Editing a nanobody against an MqsR family toxin

The nanobody in this tutorial covers a largely helical patch, with loops and strands at its edges, on a bacterial MqsR family toxin from a type II toxin-antitoxin system. Every structure is computed, and every effect on binding is judged from those models rather than measured.

The target sequence is: MEKRKPHYGLDALKMLLLHESTRIVTRSGRLGAAMLGYFDDEAMVSRVIRLVPREFYKSMTTYGNSRIWQDVYRTKDGNVGIYVKLQKSLDGKGVIISFKPLDEEVV

The starting nanobody is: QVQLQESGGGLVQAGGSLRLSCAASGNSFRRYIFGWYRQAPGKERELVASISRKGKGAYADSVKGRFTISRDNAKNTVYLQMNSLKPEDTAVYYCAALLYDYDDDDYDYDDAYLYWGQGTQVTVSS

The two are predicted to dock like this:
């Protein structure tokens, strides 16, 4: 399912992600980030906490669980587009699910 | 529900120091994560520091080594010690509180558990 409204408050996600004890970075997120030159979790988080509400793209549920929403942001580092997917975990941590090059050119 | 009141802002010369305070009223201070945000005119609001419930601080790159966040659970107060201030630190500084209680509310959208103070102005002159 998809919706055009954030499921999570962006400022709340940022507060969770800034502190190591309340964040999770997935292996998929780290692999994508490395392609963009972000080589550790702190570098990824430093970029994510600079996201702004206007960069929100969509919220979507996972294929296997329609109760878990994931918020997608589209941003950039210079001319390089970045796809960022965020959620909260069931125990309340901020999660970077995806951090990778955009597949398509920005229109 | 928590209410937040910032204080300690003002005018300071570059290289100087200020300490901001955020007094929290209401129940359950110890259950909150706190953060400091700032917003300069014409710029997006940015998170500069946060502190865990156990008192461990974390910082944005732009303030690491210069700013220290702390909390005093006995006084229900959060502090931001700002040293080596630069003109670029000029902004309104906001205290924020996030209730870190996930019993069954992991799908909240509207930031229902995130509370804001009214802000305090910090001006750093060159």
């Amino acid at each position: 399912m998809e919706k055009r409204k954030p499921h999570y408050g962006l400022d709340a996600l940022k507060m969770l992600l800034l502190h190591e004890s309340t964040r999770i970075v997935t292996r998929s997120g780290r692999l994508g980030a490395a392609m963009l030159g972000y080589f550790d979790d702190e570098a990824m988080v430093s970029r994510v906490i600079r996201l702004v509400p206007r960069e929100f793209y969509k919220s979507m549920t996972t294929y296997g669980n329609s109760r878990i929403w994931q918020d997608v942001y589209r941003t950039k580092d210079g001319n390089v587009g970045i796809y960022v997917k965020l959620q909260k975990s069931l125990d309340g941590k901020g999660v970077i699910i995806s951090f990778k090059p955009l597949d398509e050119e920005v229109v | 529900q928590v209410q937040l009141q910032e204080s300690g802002g003002g005018l300071v010369q570059a290289g100087g120091s200020l300490r901001l305070s955020c007094a929290a009223s209401g129940n359950s201070f110890r259950r909150y994560i706190f953060g400091w945000y700032r917003q300069a005119p014409g710029k997006e609001r940015e998170l500069v520091a946060s502190i865990s419930r156990k008192g461990k601080g974390a910082y944005a790159d732009s303030v690491k080594g210069r700013f220290t966040i702390s909390r005093d659970n006995a006084k229900n107060t959060v502090y931001l010690q700002m040293n080596s201030l630069k003109p670029e630190d000029t902004a309104v500084y906001y205290c924020a509180a996030l209730l870190y209680d996930y019993d069954d509310d992991d799908y909240d959208y509207d930031d229902a558990y995130l509370y804001w103070g009214q802000g305090t102005q910090v001006t750093v002159s060159s």

Residues are numbered sequentially along each chain, without an antibody numbering scheme. In the starting model, the binder's framework residues Tyr37, Arg45 and Trp116 gather around target Asp11. Of the binder's variable loops, CDR2 lies by target Leu18 and His19, while CDR3 reaches across target Met15 and Leu16 toward Gly92. Each variant is made from the best design so far and compared with it, and all edits are in the binder.

What happens when p.Gly35Asp in CDR1, p.Tyr59Ala in CDR2 and p.Tyr109Ile in CDR3 come together? The variant ranks worse and is set aside. Beforehand, Gly35 and Tyr59 graze target Met15 and Leu18 respectively, and Tyr109 rests against target Pro6 and His7. Afterward, the binder cannot be placed reliably. A charge beside nonpolar Met15 may be costly, but no single edit can be blamed.

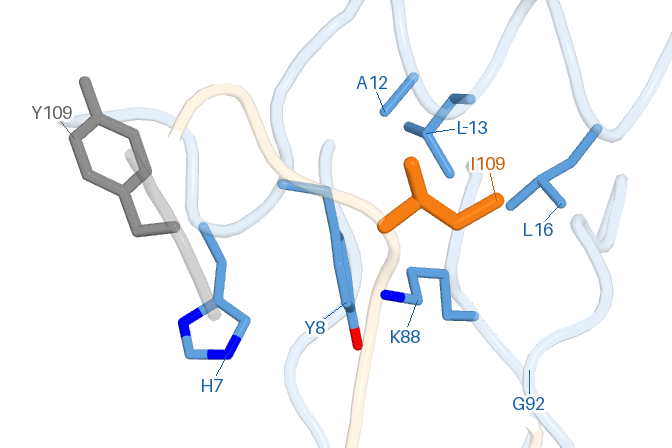
The p.Tyr109Ile edit is overlaid on the earlier pose, with the old side chain gray, the new one orange and target residues, including His7, Tyr8 and Lys88, blue. The close-ups each come from a single predicted structure, whose polar contacts are dashed; some don't hold up in repeat predictions, and the text doesn't count them.

How does p.Tyr102Phe in CDR3 fare alone? It is predicted to be neutral, so tyrosine stays. Either ring lies against target Asp91, which suggests that the tyrosine hydroxyl adds little.

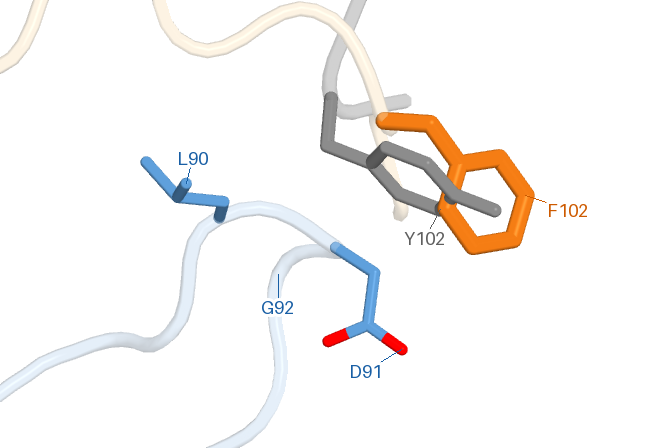
The p.Tyr102Phe edit is shown with target Leu90, Asp91 and Gly92.

What about p.Ser52Arg and p.Tyr59Arg in CDR2, with p.Asp105Asn in CDR3? Together they are predicted to weaken binding and are dropped. The original residues only brush target His19, Leu18 and Lys88, respectively. The variant adds bulk and shifts the charge toward positive, but its modelled position is too uncertain to show whether either matters.

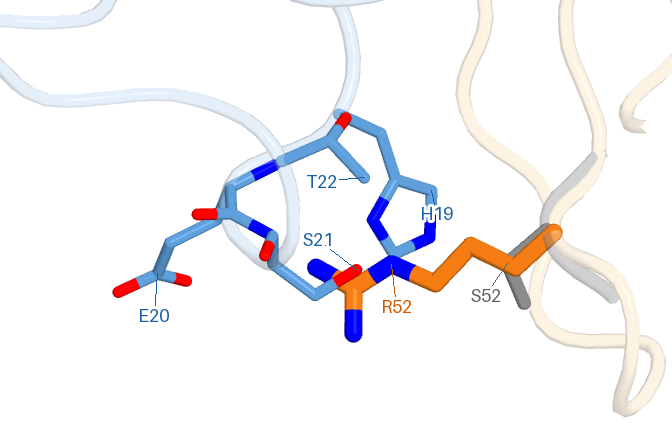
The p.Ser52Arg edit is overlaid on the earlier pose near target His19, Glu20, Ser21 and Thr22.

What follows from replacing two CDR3 rings through p.Tyr100Asn and p.Tyr102Asp? Predicted affinity increases greatly, and this becomes the best design so far. Where Tyr100 lay against target Leu16, Thr22 and Gly92, Asn100 forms a hydrogen bond to the Gly92 backbone. Asp102 keeps the contact with target Asp91, while binder Leu47 loses its contact with target Met15. Smaller polar residues may suit this edge, but neither edit is isolated, and the contacts do not explain why two aspartates fare well side by side.

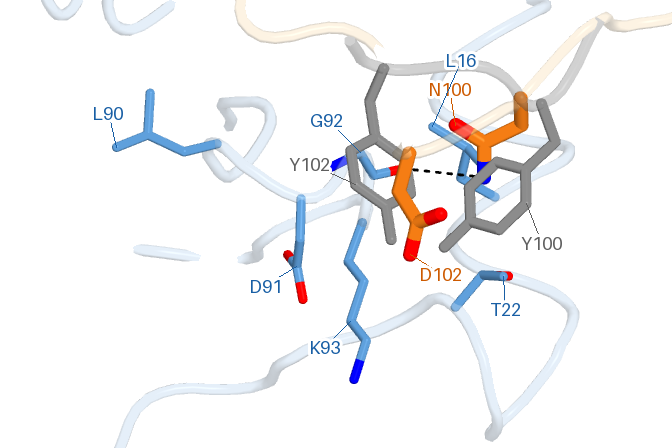
The p.Tyr100Asn and p.Tyr102Asp edits appear with target Leu16, Thr22, Asp91 and Gly92.

How does the interface respond to p.Ser50Tyr and p.Ala58Val in CDR2, plus p.Ala96Tyr in CDR3? The set is predicted to impair binding severely and is discarded. Before the edits, Ser50 hydrogen bonds to target His19, Ala58 sits against target Leu18 and His19, and Ala96 just reaches target Met15. No dependable complex emerges afterward. All three side chains grow, so crowding is a plausible cause.

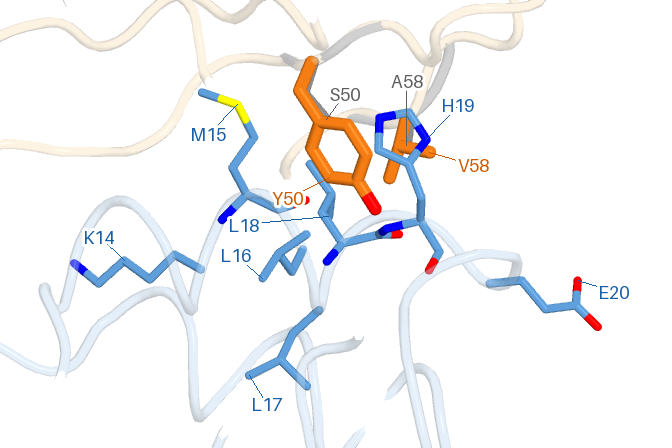
The p.Ser50Tyr and p.Ala58Val edits are overlaid on the earlier pose near target Met15, Leu18 and His19.

What does p.Ser52Asp in CDR2 do by itself? It is predicted to strengthen binding greatly and joins the best design so far. Serine only skims target His19, whereas aspartate settles against it and hydrogen bonds to target Ser21. The gain belongs to this one edit, probably because the carboxylate reaches a little farther and is a good acceptor for the Ser21 hydroxyl.

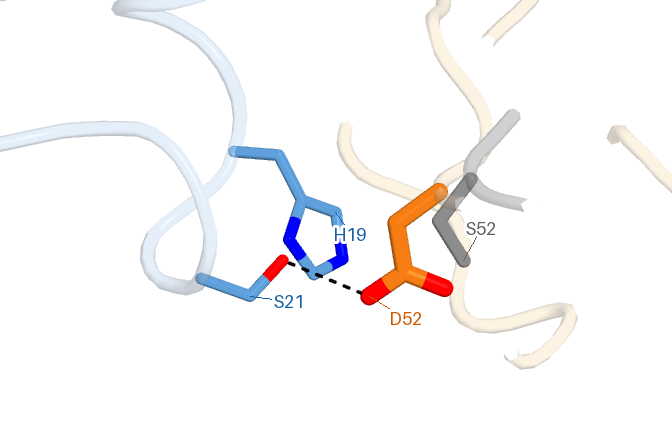
The p.Ser52Asp edit is shown with target His19 and Ser21.

And another aspartate, p.Tyr109Asp in CDR3? Predicted affinity hardly changes, and the edit is not kept. By now Tyr109 has no consistent contact with the target, and aspartate finds none either, so there seems to be little to lose or gain.

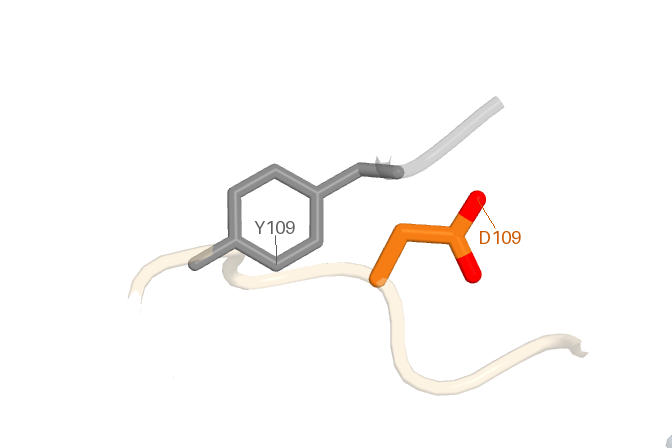
The p.Tyr109Asp edit is shown with the old binder overlaid on the new pose and no target residue close enough to draw.

What is the effect of p.Ala112Leu in CDR3? The variant ranks about the same, so alanine stays. Alanine lightly touches target Gly9 and Ala12, while leucine fits against target Ala12, Leu16 and Lys88. Binder Leu47 also regains target Met15. Added contact does not always bring a predicted gain.

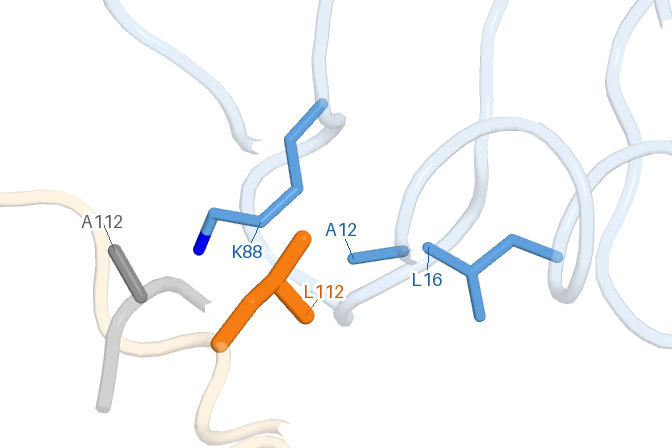
The p.Ala112Leu edit appears with target Ala12, Leu16 and Lys88, with the old binder overlaid on the new pose.

How do p.Ile33Phe in CDR1, p.Ala58Asp in CDR2 and p.Asn100Phe in CDR3 combine? They are predicted to be strongly deleterious and are dropped. Ile33 lay against target Met15, but Phe33 meets target His19 and Thr22 instead. Asp58 keeps its neighbors and adds a hydrogen bond to His19. Phe100 presses on target Leu16 and Gly92, which Asn100 by now only grazes. The binder shifts, and its Asp52 loses the hydrogen bond to target Ser21, a disruption that may outweigh the new contacts.

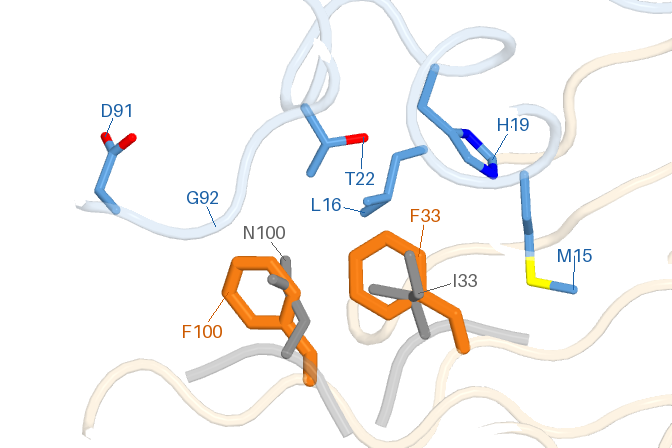
The p.Asn100Phe and p.Ile33Phe edits are shown with target Met15, Leu16, His19, Thr22 and Gly92.

What comes of p.Lys56Gly with p.Tyr59Arg, both in CDR2? The pair is predicted to be neutral and is not retained. Gly56 replaces a faint contact with target His19 by a hydrogen bond from its own backbone, and Arg59 brushes target Leu18 as tyrosine did. Binder Asn100 closes on target Gly92, but binder Asp52 loses its snug contact with His19, so gains and losses may cancel.

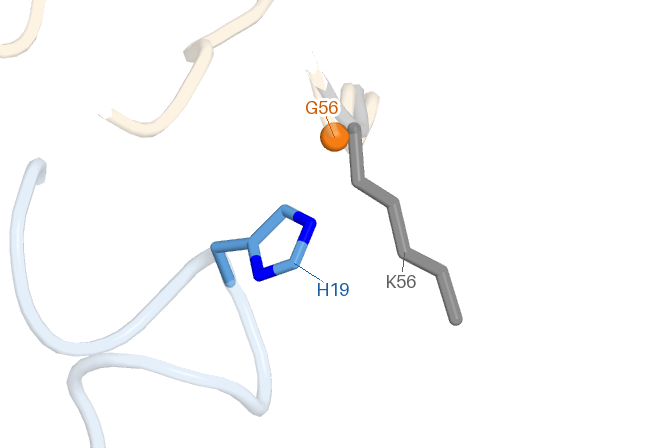
The p.Lys56Gly edit appears beside target His19.

Where do p.Ala96Val and p.Asn100Lys in CDR3 lead? Predicted affinity stays about level, and neither is kept. Valine meets target Met15 more fully than alanine did, while binder Leu47 gains that contact and binder Ile33 loses it. In place of asparagine's light contacts, Lys100 lies along target Thr22 and hydrogen bonds to the backbone of target Asp91. This looks like an even exchange.

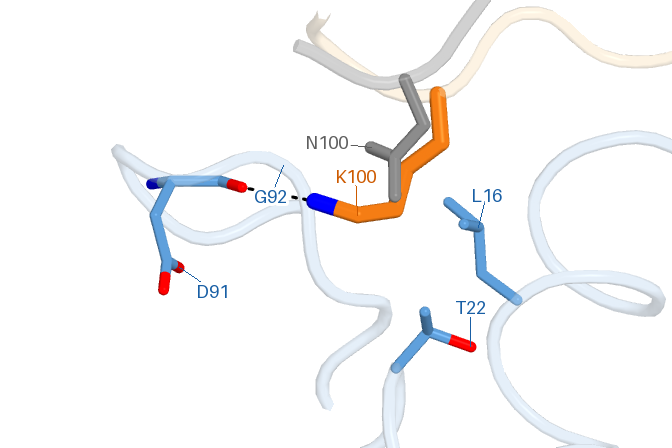
The p.Asn100Lys edit is shown with target Leu16, Thr22, Asp91 and Gly92.

How does p.Leu99Tyr in CDR3 compare? It ranks about the same and is left out. Neither side chain engages the target consistently, even though its neighbor in the binder, Leu98, does.

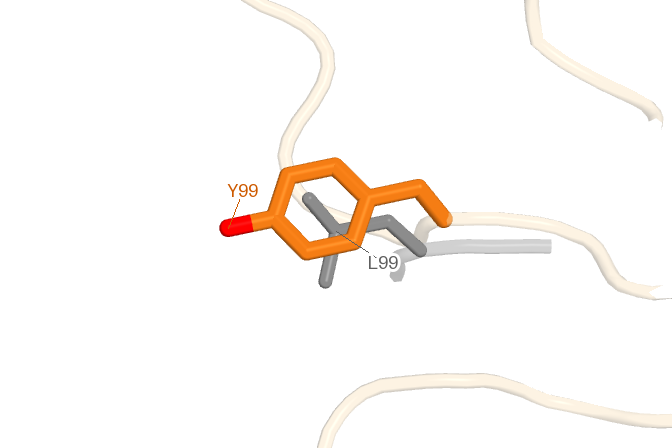
The p.Leu99Tyr edit is shown with no target residue near enough to draw.

What about p.Tyr113Leu, farther along CDR3? It is predicted to be neutral, and tyrosine remains. Neither residue holds a contact with the target. Binder Asp110 does gain contact with target His7, including a hydrogen bond between their backbones, without evident benefit.

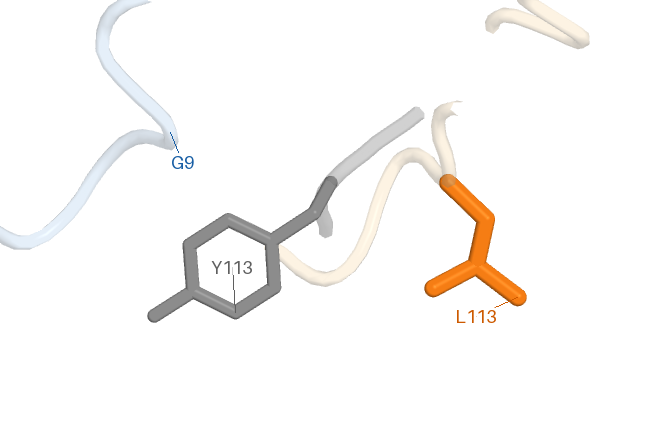
The p.Tyr113Leu edit appears with target Gly9.

And a larger ring at the same position, p.Tyr113Trp? Predicted affinity is again essentially unchanged, so this edit is also left out. Tryptophan just reaches target Lys88, apparently too lightly to matter.

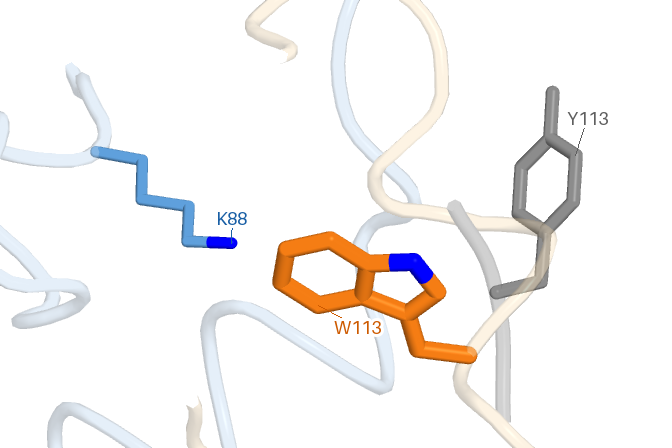
The p.Tyr113Trp edit is shown near target Lys88, with the old binder overlaid on the new pose.

What happens with p.Leu98Arg in CDR3? Predicted affinity decreases sharply, and leucine stays. Leu98 nestles against target Met15 and Leu16. Arginine gives up those nonpolar contacts and brings its positive charge close to target Lys88. Lost hydrophobic packing and charge repulsion probably both contribute.

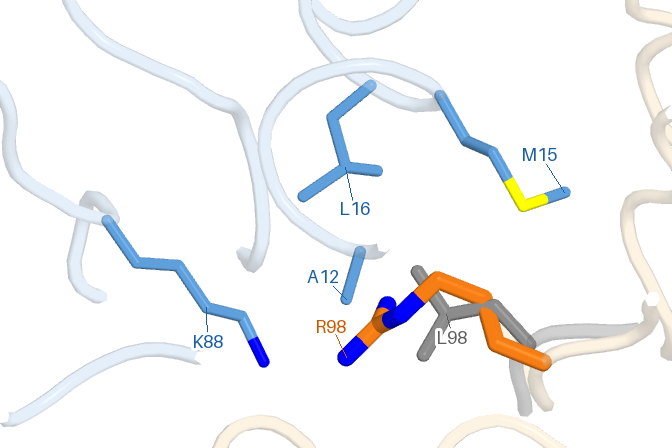
The p.Leu98Arg edit appears with target Ala12, Met15, Leu16 and Lys88.

How do p.Gly35Leu in CDR1 and p.Tyr59His in CDR2 fare? The variant ranks far worse and is discarded. The original residues lightly touch target Met15 and Leu18, and the edited binder has no trustworthy placement. Both variants that replace Gly35, one with a charged residue and one with a nonpolar residue, lose ground. Lack of room could explain both, although each also changes Tyr59.

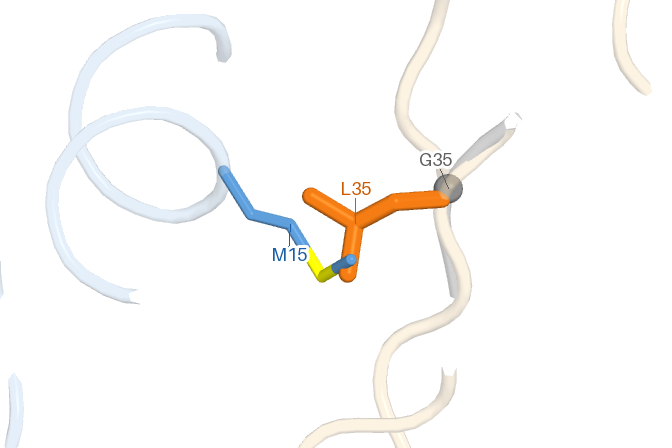
The p.Gly35Leu edit is overlaid on the earlier pose beside target Met15.

What results from p.Phe34Ala in CDR1, p.Ser50Met in CDR2 and p.Tyr113Phe in CDR3? The combination is predicted to be neutral and is not adopted. Position 34 still grazes target Met15, and position 113 still lacks a stable contact. Met50 lies firmly against target Met15, Leu18 and His19, which serine now only skims, but binder Asp52 loses its close fit with His19. Position 50 can apparently accommodate a larger, flexible side chain.

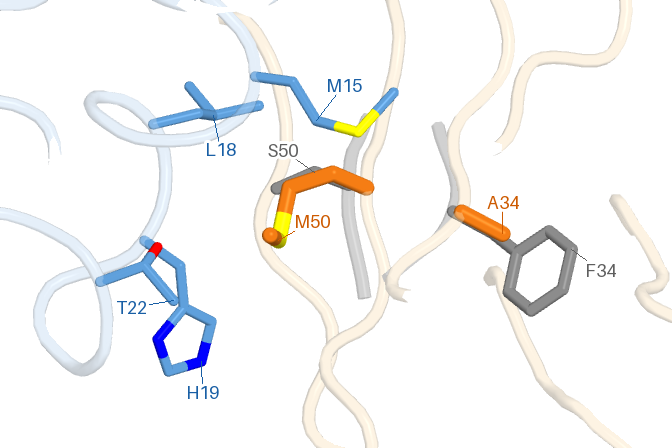
The p.Ser50Met and p.Phe34Ala edits are shown with target Met15, Leu18, His19 and Thr22.

What do p.Asn100Tyr, p.Tyr109Asp and p.Ala112Leu do together in CDR3? They are predicted to improve binding, and all are kept. The restored Tyr100 rests on target Leu16, Thr22 and Gly92, where asparagine made only glancing contact. Asp109 comes just within reach of target Lys88, an opposite charge, where tyrosine had no stable partner. Leu112 trades alanine's light contacts for a seat against target Tyr8, Leu13, Leu16 and Lys88. The edits at 109 and 112 were each neutral alone, so the gain may come from Tyr100 or from cooperation among them.

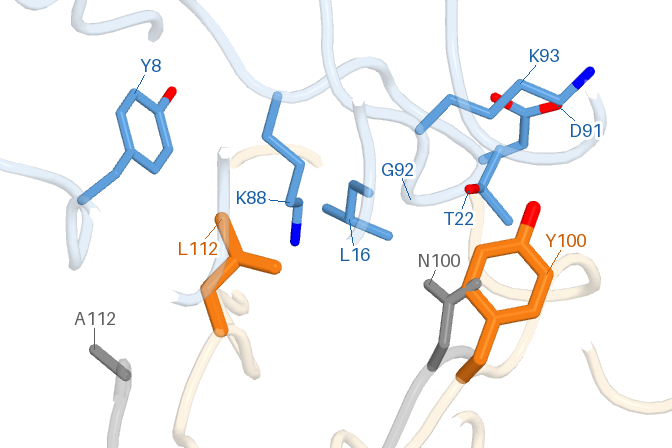
The p.Asn100Tyr and p.Ala112Leu edits appear with target Tyr8, Leu16, Thr22, Lys88 and Gly92.

This last variant is the best overall. It ranks far better than the starting nanobody, and its interface is predicted with confidence. It carries p.Ser52Asp, p.Tyr102Asp, p.Tyr109Asp and p.Ala112Leu, with position 100 back at tyrosine.

Its sequence is: QVQLQESGGGLVQAGGSLRLSCAASGNSFRRYIFGWYRQAPGKERELVASIDRKGKGAYADSVKGRFTISRDNAKNTVYLQMNSLKPEDTAVYYCAALLYDDDDDDYDDDDLYLYWGQGTQVTVSS

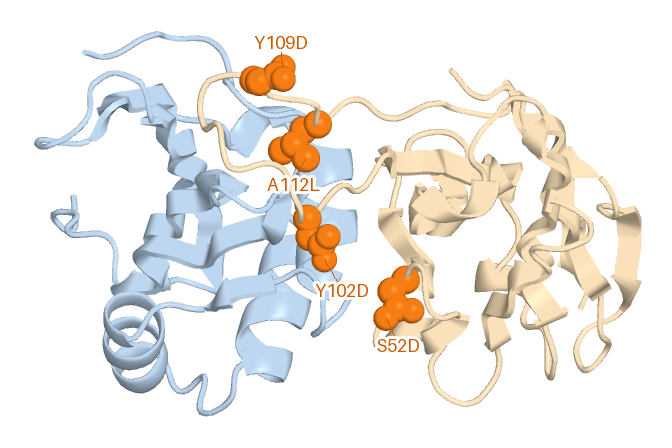
The whole final complex shows the target in pale blue and the binder in pale orange, with side chains that differ from the start as orange spheres.

The predictions favor a binder that covers the nonpolar surface around target Met15 and Leu16 with hydrophobic side chains, here Ile33, Leu98, Tyr100, Leu112 and Leu114. Leu98 has the most direct support, while position 100 also accepts polar residues. At the rim, they favor a short hydrogen bond acceptor, Asp52, facing target His19 and Ser21. The framework, never edited, supplies salt bridges from Arg45 to target Asp11 and from Glu44 to target Arg54. Binder Asp102 and Asp109 are favored only as parts of combinations, and the edits at 99 and 113 make little difference.

The clearest thing to avoid is arginine at binder position 98, near target Lys88. With less certainty, because the edits came in groups, the predictions also favor keeping Gly35 and Ala58 small, avoiding arginine at 52, and avoiding bulky rings at 33, 50 and 96.